# Designing a minibinder for a Mucorales ARID domain

The target is an ARID DNA-binding domain-containing protein from Mucorales, possibly just one domain of it.

Target sequence: MSKAIDPIERTTEYAQFIDDLHSFHARKGTTLQAEPILGGQKLDLLKIYKAVMEAGGFDQVTKKRSWKHIGDAFDFPKTCTNSAYILKGVYIRNLVCNKNIDKHAKLIHRFVI

Starting binder: PLFDANGRISLDRFHRIVEMLYPDQVDDDFLEWLSDVRKKGLDSIPAQDFYEIMQHRRDMANQ

In silico complex, binder last:
């Protein structure tokens, strides 16, 4: 009986981002993760995506070993040990598609504008 | 019992559980997380972290 907090602000931008992700996964033959949870809260995939892009993209975050820093954008409990580990896995599962830059550029361009 | 009176599981016990139940999921990222926790001087994790990691592994298997 998990009682995850739901901090997600479901704006028009968020809804469009999630719809785009569903469409992308449908074309790939995979499914978007239904309800990723970390630190007792539902994870906002748009917020993760923006934080990673601001930090220079998936490869830069991984190379600099800064997945913990990505977690600083979220108010996780100080006792939380798993943020870097789960954030990386959630990103790979839902947002990285074989490290295809063109697909990432489309998503970035769409939500920046 | 799996968790102690403070609601924590030892890292050694958790590592053995993953090795026993999900041996193909003892990958470099998992081992790095274990190492990072130990470097902070911790030898256990909260039940919340245990359940979130277990759910995370289940979700990764469901693509």
């Amino acid at each position: 009986m998990s009682k995850a907090i739901d901090p997600i602000e479901r704006t028009t931008e968020y809804a469009q981002f999630i719809d785009d992700l569903h469409s992308f996964h449908a074309r790939k033959g995979t499914t978007l993760q239904a309800e990723p949870i970390l630190g007792g809260q539902k994870l906002d995939l748009l917020k993760i995506y923006k934080a990673v892009m601001e930090a220079g993209g998936f490869d830069q975050v991984t190379k600099k070993r800064s997945w913990k820093h990505i977690g600083d954008a979220f108010d996780f409990p100080k006792t939380c040990t798993n943020s870097a580990y789960i954030l990386k896995g959630v990103y790979i599962r839902n947002l990285v598609c074989n490290k295809n830059i063109d697909k990432h550029a489309k998503l970035i361009h769409r939500f920046v504008i | 019992p799996l968790f102690d009176a403070n609601g924590r599981i030892s890292l050694d016990r958790f590592h053995r559980i993953v090795e026993m139940l999900y041996p193909d999921q003892v990958d470099d990222d998992f081992l790095e997380w274990l190492s990072d926790v130990r470097k902070k001087g911790l030898d256990s994790i909260p039940a919340q972290d245990f359940y979130e990691i277990m759910q995370h592994r289940r979700d990764m298997a469901n693509q």

All structures and effects on binding described here are computed predictions, not measurements.

## Step 1: Asp27 to Asn

What does replacing the binder's Asp27 with Asn do to affinity?

Result: It raises predicted affinity, and this design becomes the parent, the best so far and the basis for further replacements.

Position 27 lies in a loop, and neither side chain keeps steady contact with the target. The replacement removes a negative charge, while the binder's Trp33 gains a hydrogen bond to the side chain of target Thr81. Any benefit is probably indirect.

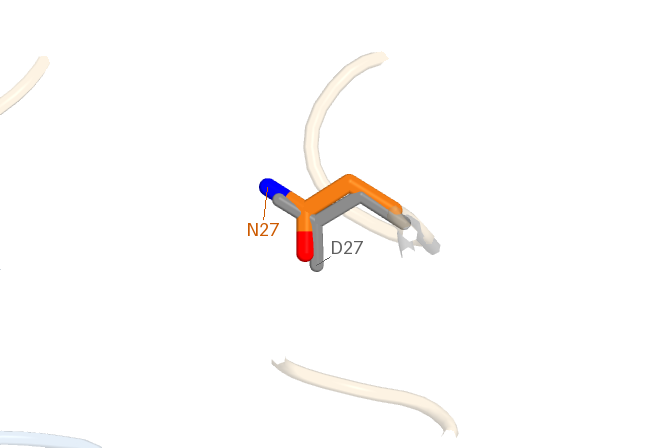
Asp27 to Asn, with the old side chain gray and the new one orange; target residues, blue in these close-ups, are too distant to appear. Throughout, dashed lines are the polar contacts of just the one model drawn; the text counts only contacts that most of the models share.

## Step 2: Glu52 to Leu

Would Glu52 to Leu disrupt binding?

Result: Yes, predicted binding is severely disrupted, and the parent stays.

From helix 3, Glu52 rests against target Ile37 and Leu38 and hydrogen-bonds to target Asn82 and the backbone of Gly39 and Gly40. The Leu variant has no reliable bound structure. Leucine can pack but its side chain cannot accept hydrogen bonds, which this target loop probably requires.

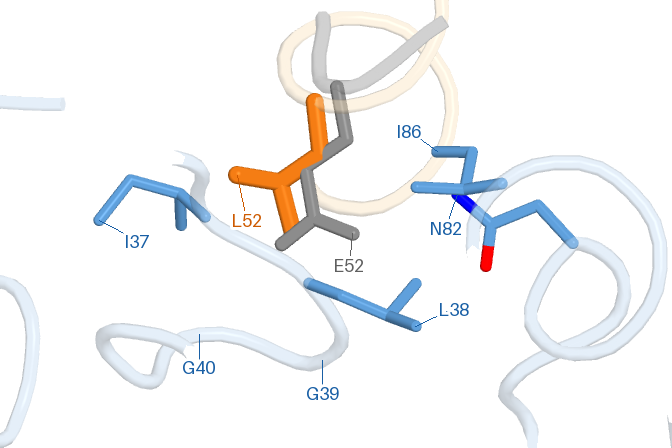
Glu52 to Leu, overlaid on the parent's pose, near target Ile37, Leu38, Gly39, Gly40 and Asn82.

## Step 3: Ile53 to Thr

Is the binder improved by Ile53 to Thr?

Result: It appears not; predicted binding hardly changes, so Ile53 stays.

Ile53, in helix 3, lies against target Asn82 and Tyr85. Thr gives up that packing and hydrogen-bonds to Asn82. The binder's Trp33 and Asp49 also gain contacts with that residue, while Glu52 loses its bond to it. The exchanges seem to balance.

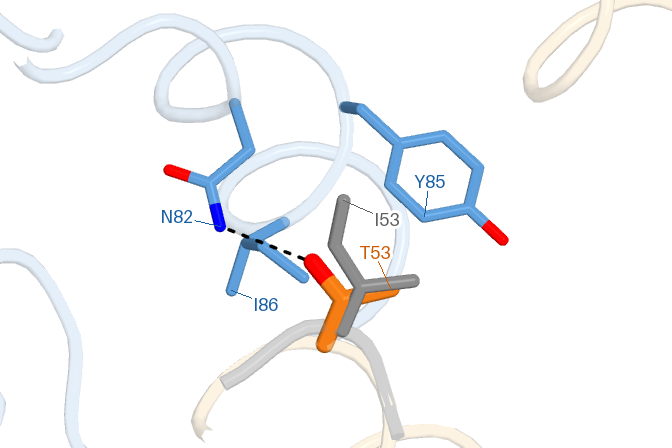
Ile53 to Thr beside target Asn82, Tyr85 and Ile86.

## Step 4: Asp59 to Phe

Does Asp59 to Phe make the binder less effective?

Result: Yes, far less effective in the prediction, and Asp59 is kept.

Asp59, late in helix 3, touches and hydrogen-bonds to target Gln33. Phe still touches Gln33 and adds packing and a backbone hydrogen bond with target Arg93. However, the bond to Gln33 disappears, as does one between binder Trp33 and target Thr81. A bulky ring seems a poor substitute for a small polar group here.

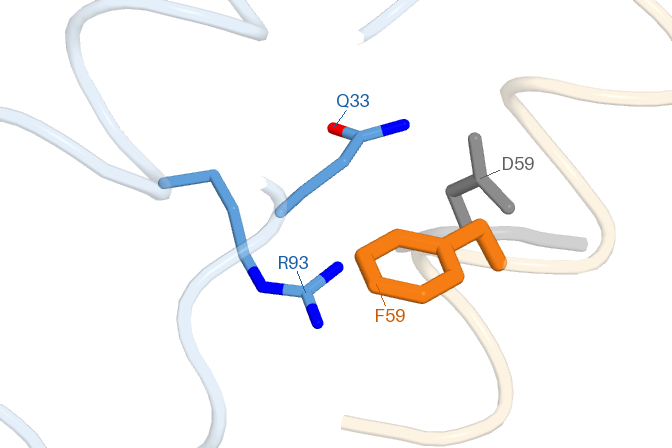
Asp59 to Phe with target Gln33 and Arg93.

## Step 5: Met60 to Asn

Is Met60 to Asn bad news for binding?

Result: Yes, predicted binding suffers badly, and the replacement is dropped.

Met60 reaches from helix 3 to target Gly89 and Arg93, whereas the shorter Asn only grazes Arg93. Binder Trp33 also loses a hydrogen bond to target Thr81, and binder His56 loses its packing against target Tyr85. Methionine's long, nonpolar chain probably helps seat this end of the helix.

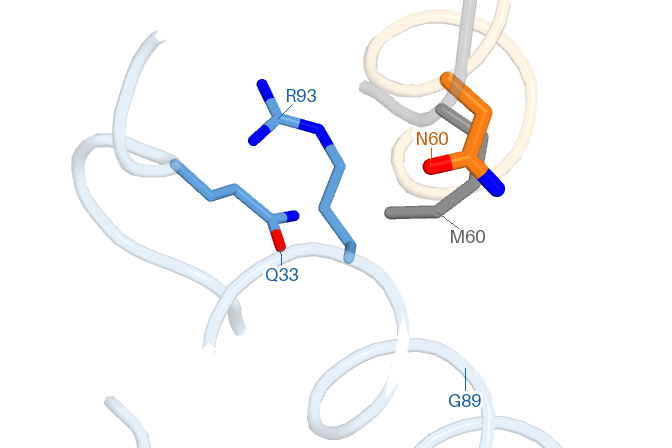
Met60 to Asn near target Gln33, Gly89 and Arg93.

## Step 6: Glu32 to Tyr

What does Glu32 to Tyr do to affinity?

Result: It sharply reduces predicted affinity, so the parent is unchanged.

Glu32, in helix 2, lies against target Arg65 and forms a salt bridge with it. With Tyr, no dependable complex emerges. A neutral ring cannot pair with arginine's positive charge as a carboxylate does, which may account for the loss.

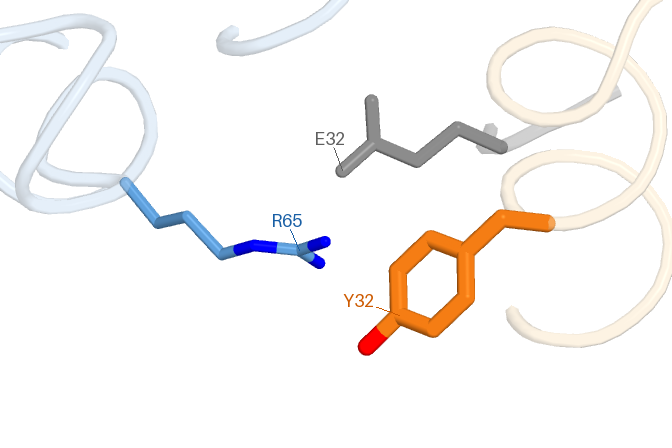
Glu32 to Tyr next to target Arg65.

## Step 7: Pro46 to Thr

Would Pro46 to Thr disrupt binding?

Result: Yes, modelled binding is heavily disrupted, and Pro46 remains.

Pro46, in strand 2, only brushes target Thr79, yet the Thr variant cannot be placed on the target with confidence. So faint a contact does not explain the result. Proline restricts the backbone and may hold the binder in shape just before helix 3.

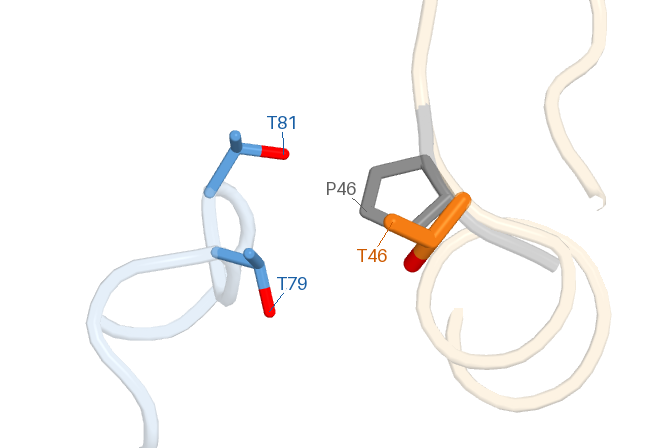
Pro46 to Thr near target Thr79 and Thr81.

## Step 8: Asp29 to Ile

Is the binder improved by Asp29 to Ile?

Result: It appears not; predicted binding becomes much worse, and Asp29 stays.

Asp29, in helix 2, sits against target Tyr85 and Lys88 and forms a salt bridge with the lysine. The Ile variant finds no convincing pose. Its hydrocarbon side chain offers Lys88 neither an opposite charge nor a hydrogen bond, and losing a polar partner is the likely problem.

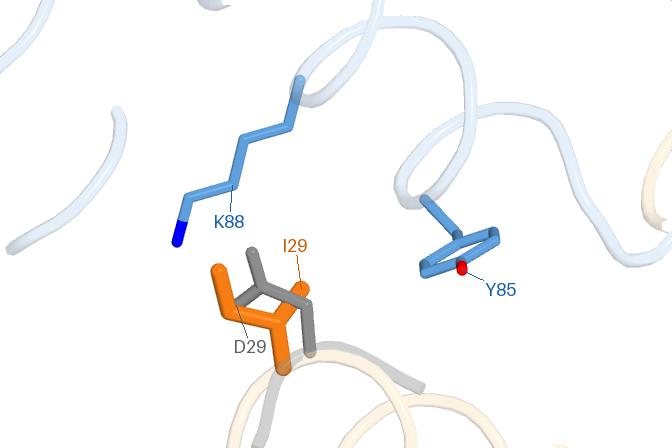
Asp29 to Ile beside target Tyr85 and Lys88.

## Step 9: Glu52 to Val and Arg57 to Lys

Do Glu52 to Val and Arg57 to Lys together make the binder less effective?

Result: Yes, it is predicted to be much less effective, and neither is kept.

Both positions are in helix 3, and the variant's placement is uncertain. Val cannot make Glu52's hydrogen bonds to target Gly39, Gly40 and Asn82, while Lys preserves the charge of an arginine that scarcely touches target Tyr85 in this parent. Step 2 makes position 52 the likelier cause, though the pair cannot be separated.

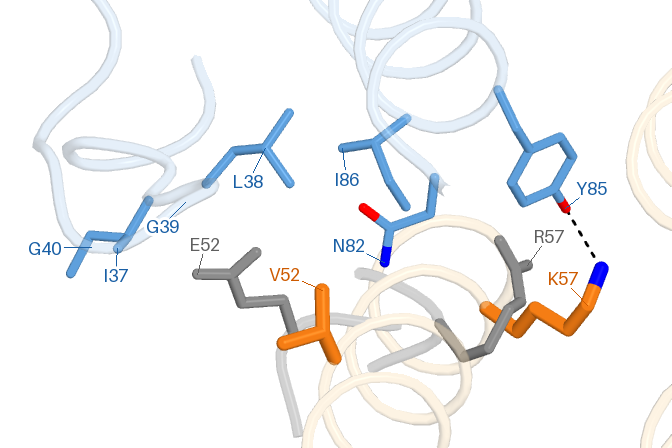
Glu52 to Val and Arg57 to Lys, with target residues including Gly39, Gly40, Asn82 and Tyr85.

## Step 10: Trp33 to Tyr and Gln48 to Arg

Are Trp33 to Tyr and Gln48 to Arg bad news for binding?

Result: No, good news: predicted binding rises, and both enter the new parent.

In helix 2, Tyr33 gives up tryptophan's bond to the backbone of target Thr81 but still bonds to its side chain. Its packing now covers target Thr81 and Asn82 as well as Tyr85. In helix 3, Arg48 settles against target Gly39, which Gln48 only skimmed.

Binder Ile53 also gains contact with target Ile86, and binder His56 trades target Tyr85 for Val90. A closer overall fit may explain the gain, but neither replacement can be credited alone.

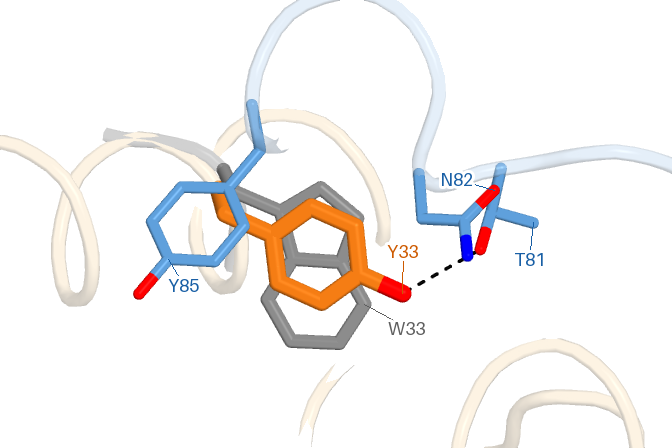
Trp33 to Tyr with target Thr81, Asn82 and Tyr85.

## Step 11: Phe30 to Met

What does Phe30 to Met do to affinity?

Result: It leaves predicted affinity about the same, so Phe30 stays.

Both side chains reach from helix 2 to pack against target Tyr85, and the variant adds contact between binder Arg48 and target Pro77. A flexible nonpolar chain apparently covers the tyrosine about as well as a ring does.

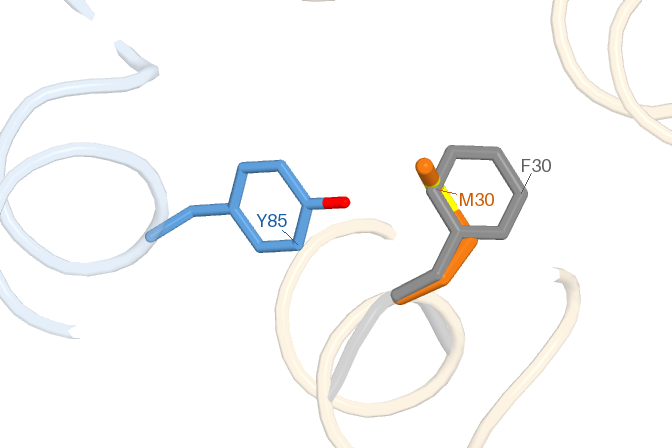
Phe30 to Met against target Tyr85.

## Step 12: Arg57 to Ile

Would Arg57 to Ile disrupt binding?

Result: No, it enhances predicted binding, and the parent now carries Ile57.

In the outgoing parent, Arg57 hydrogen-bonds to target Tyr85, which Ile only brushes. Binder His56 regains its packing on Tyr85, while binder Ile53 loses contact with target Ile86. These contacts do not clearly explain the gain. Removing a long, charged side chain may let helix 3 sit more comfortably.

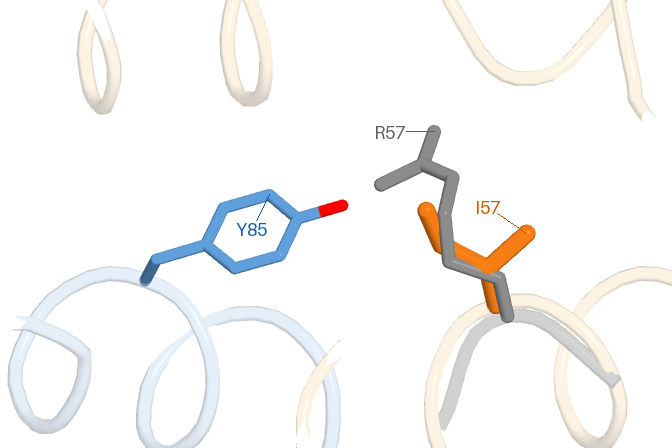
Arg57 to Ile beside target Tyr85.

## Step 13: His56 to Phe

Is the binder improved by His56 to Phe?

Result: It appears not; predicted binding holds steady, and His56 is retained.

His56, in helix 3, covers target Tyr85, Ile86 and Gly89. Phe covers much the same patch, exchanging Ile86 for Val90, while binder Ile53 picks up Ile86. Binder Ile45 and Asp49 add contacts with target Thr81 and Asn82, respectively. Histidine's polar ring atoms seem dispensable.

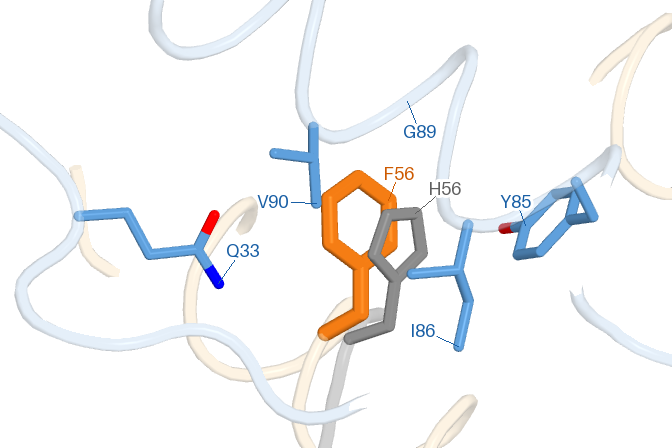
His56 to Phe among target Tyr85, Ile86, Gly89 and Val90.

## Step 14: Phe30 to Tyr

Does Phe30 to Tyr make the binder less effective?

Result: No, it is about equally effective in the prediction, and the parent stays.

Tyr lies against target Tyr85 just as Phe does, and its hydroxyl makes no new bond to the target. Together with step 11, this suggests that position 30 supplies packing surface and is flexible about its exact shape.

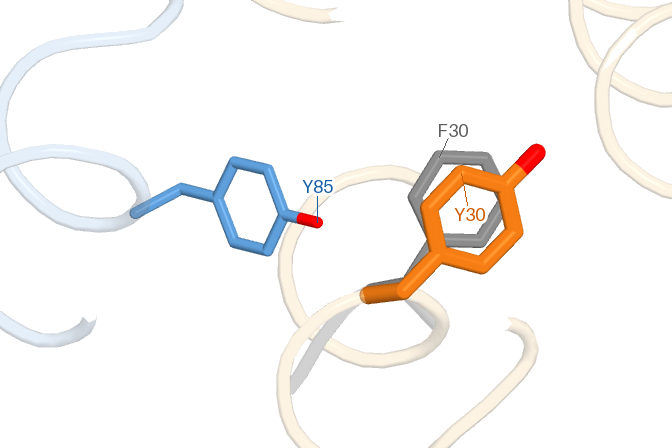
Phe30 to Tyr against target Tyr85.

## Step 15: Lys40 to Asp and Ile53 to Thr

Are Lys40 to Asp and Ile53 to Thr bad news for binding?

Result: No, the prediction is neutral, and neither is carried forward.

Position 40, in helix 2, has no lasting target contact with either charge. Thr53 again hydrogen-bonds to target Asn82, this time keeping its packing on Tyr85. Binder Ile45, Glu52 and Ile57 add packing against target Thr81, Gly39 and Tyr85, respectively, showing that extra contacts need not improve a design.

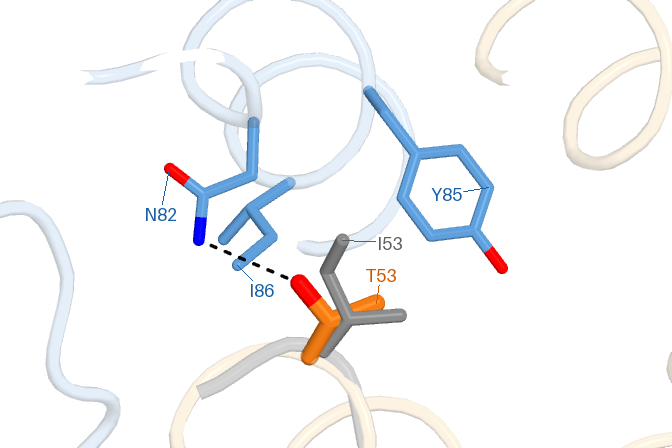
Ile53 to Thr near target Asn82, Tyr85 and Ile86.

## Step 16: Asp29 to Thr and His56 to Asn

What do Asp29 to Thr and His56 to Asn do to affinity?

Result: They leave predicted affinity essentially unchanged, and the parent is retained.

Thr29 still lies against target Tyr85 and Lys88, with a hydrogen bond to Lys88 replacing the salt bridge. Compared with Ile in step 8, this suggests that a polar partner can suffice without a charge. Asn56 gives up histidine's packing and bonds to target Gln33, while binder Ile53 takes over contact with target Ile86. The two replacements could also be offsetting each other.

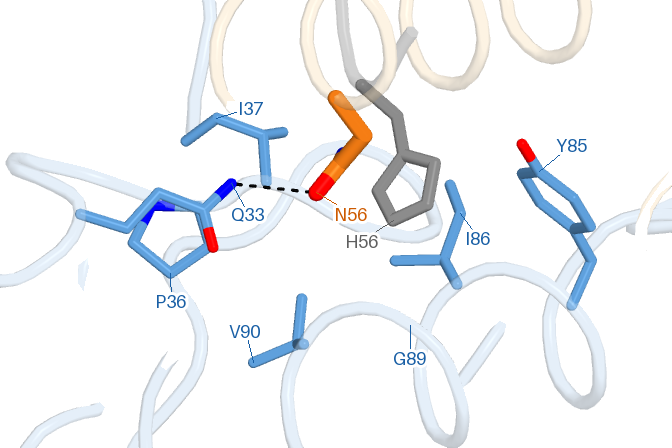
His56 to Asn near target Gln33, Tyr85, Ile86 and Gly89.

## Step 17: Asp29 to Lys and Pro46 to Asn

Would Asp29 to Lys and Pro46 to Asn disrupt binding?

Result: Yes, predicted binding falls steeply, and both are discarded.

No trustworthy complex is found. Lys29 would put a positive charge beside target Lys88, turning attraction into likely repulsion. Asn46 removes a proline that only grazes target Thr79 and Thr81 but proved sensitive in step 7. Either replacement could be responsible.

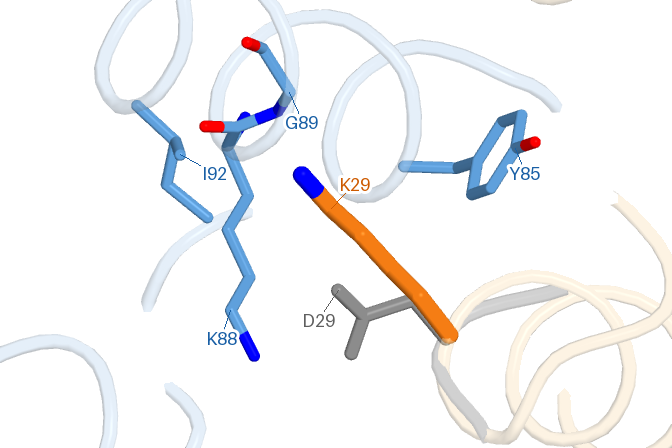
Asp29 to Lys, overlaid on the parent's pose, near target Tyr85, Lys88, Gly89 and Ile92.

## Step 18: Asp24 to Gly and Ile53 to Thr

Is the binder improved by Asp24 to Gly and Ile53 to Thr?

Result: It appears not; predicted binding barely moves, so neither is adopted.

Loop position 24 makes no stable target contact before or after. Thr53 bonds to target Asn82 and rests on Tyr85, while binder Ile45 and Ile57 gain the same packing as in step 15. This mixed polar and aromatic surface appears to accept Thr as readily as Ile.

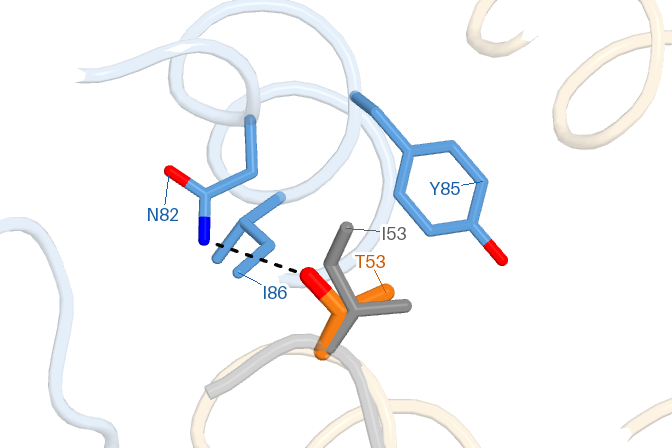
Ile53 to Thr alongside target Asn82, Tyr85 and Ile86.

## Step 19: Ile45 to Gly and Glu52 to Ser

Do Ile45 to Gly and Glu52 to Ser make the binder less effective?

Result: Yes, far less effective by prediction, and the parent stands.

The variant has no well-defined pose. Ser can hydrogen-bond but is probably too short to span target Gly39, Gly40 and Asn82 as Glu52 does. Ile45 only skims target Thr81, though glycine could loosen strand 2. Their separate effects are unknown.

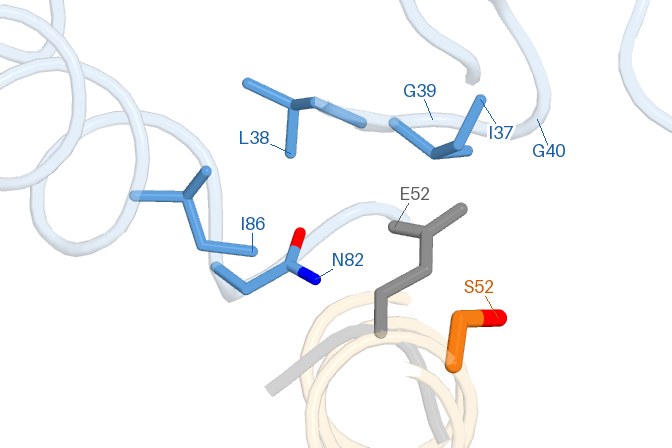
Glu52 to Ser, overlaid on the parent's pose, near target Ile37, Leu38, Gly39, Gly40 and Asn82.

## The final design

The best design comes from step 12 and carries Asp27 to Asn, Trp33 to Tyr, Gln48 to Arg and Arg57 to Ile. It is predicted to bind far better than the starting binder, with a confidently modelled interface.

Final binder: PLFDANGRISLDRFHRIVEMLYPDQVNDDFLEYLSDVRKKGLDSIPARDFYEIMQHIRDMANQ

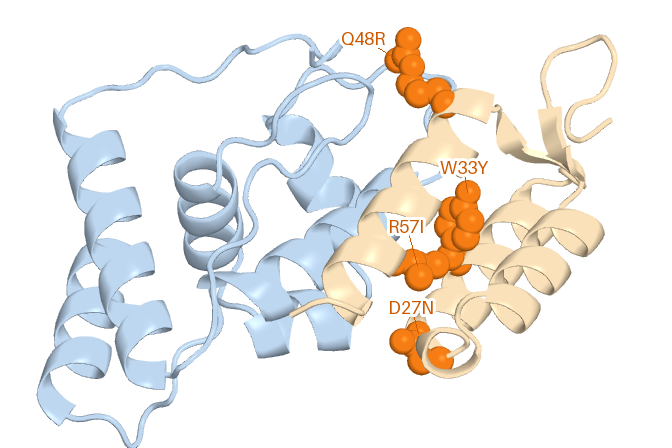
The final complex, with the target pale blue, the binder pale orange and the side chains that differ from the start as orange spheres.

## What this target wants from a binder

The predictions favor packing around the target's helical Asn82 and Tyr85, supported by well-placed polar partners. On binder helix 2, position 30 accepts Phe, Met or Tyr against Tyr85, and Tyr33, introduced together with Arg48, spans target Thr81, Asn82 and Tyr85. Glu32 pairs with target Arg65. Position 29 favors a partner for target Lys88, either Asp or apparently Thr.

On helix 3, the predictions favor Glu52 for the target's Gly39 and Gly40 loop, Asp59 for target Gln33, and the long, nonpolar Met60 against target Arg93. Asp49 bonds to target Thr81 and Gln63 touches target Thr31 and Arg93, though neither is tested by replacement. Position 53 tolerates Ile or Thr, and position 56 tolerates His, Phe or apparently Asn. Ile is preferred to Arg at 57, and Asn to Asp at 27, despite little or no direct contact.

The predictions argue against putting hydrophobic or aromatic side chains in place of the acids at 29, 32, 52 and 59, and against swapping Met60 for a short polar residue. A positive charge facing target Lys88 is also suspect. Pro46 is best left in place, as every variant lacking it fares far worse even though it hardly meets the target.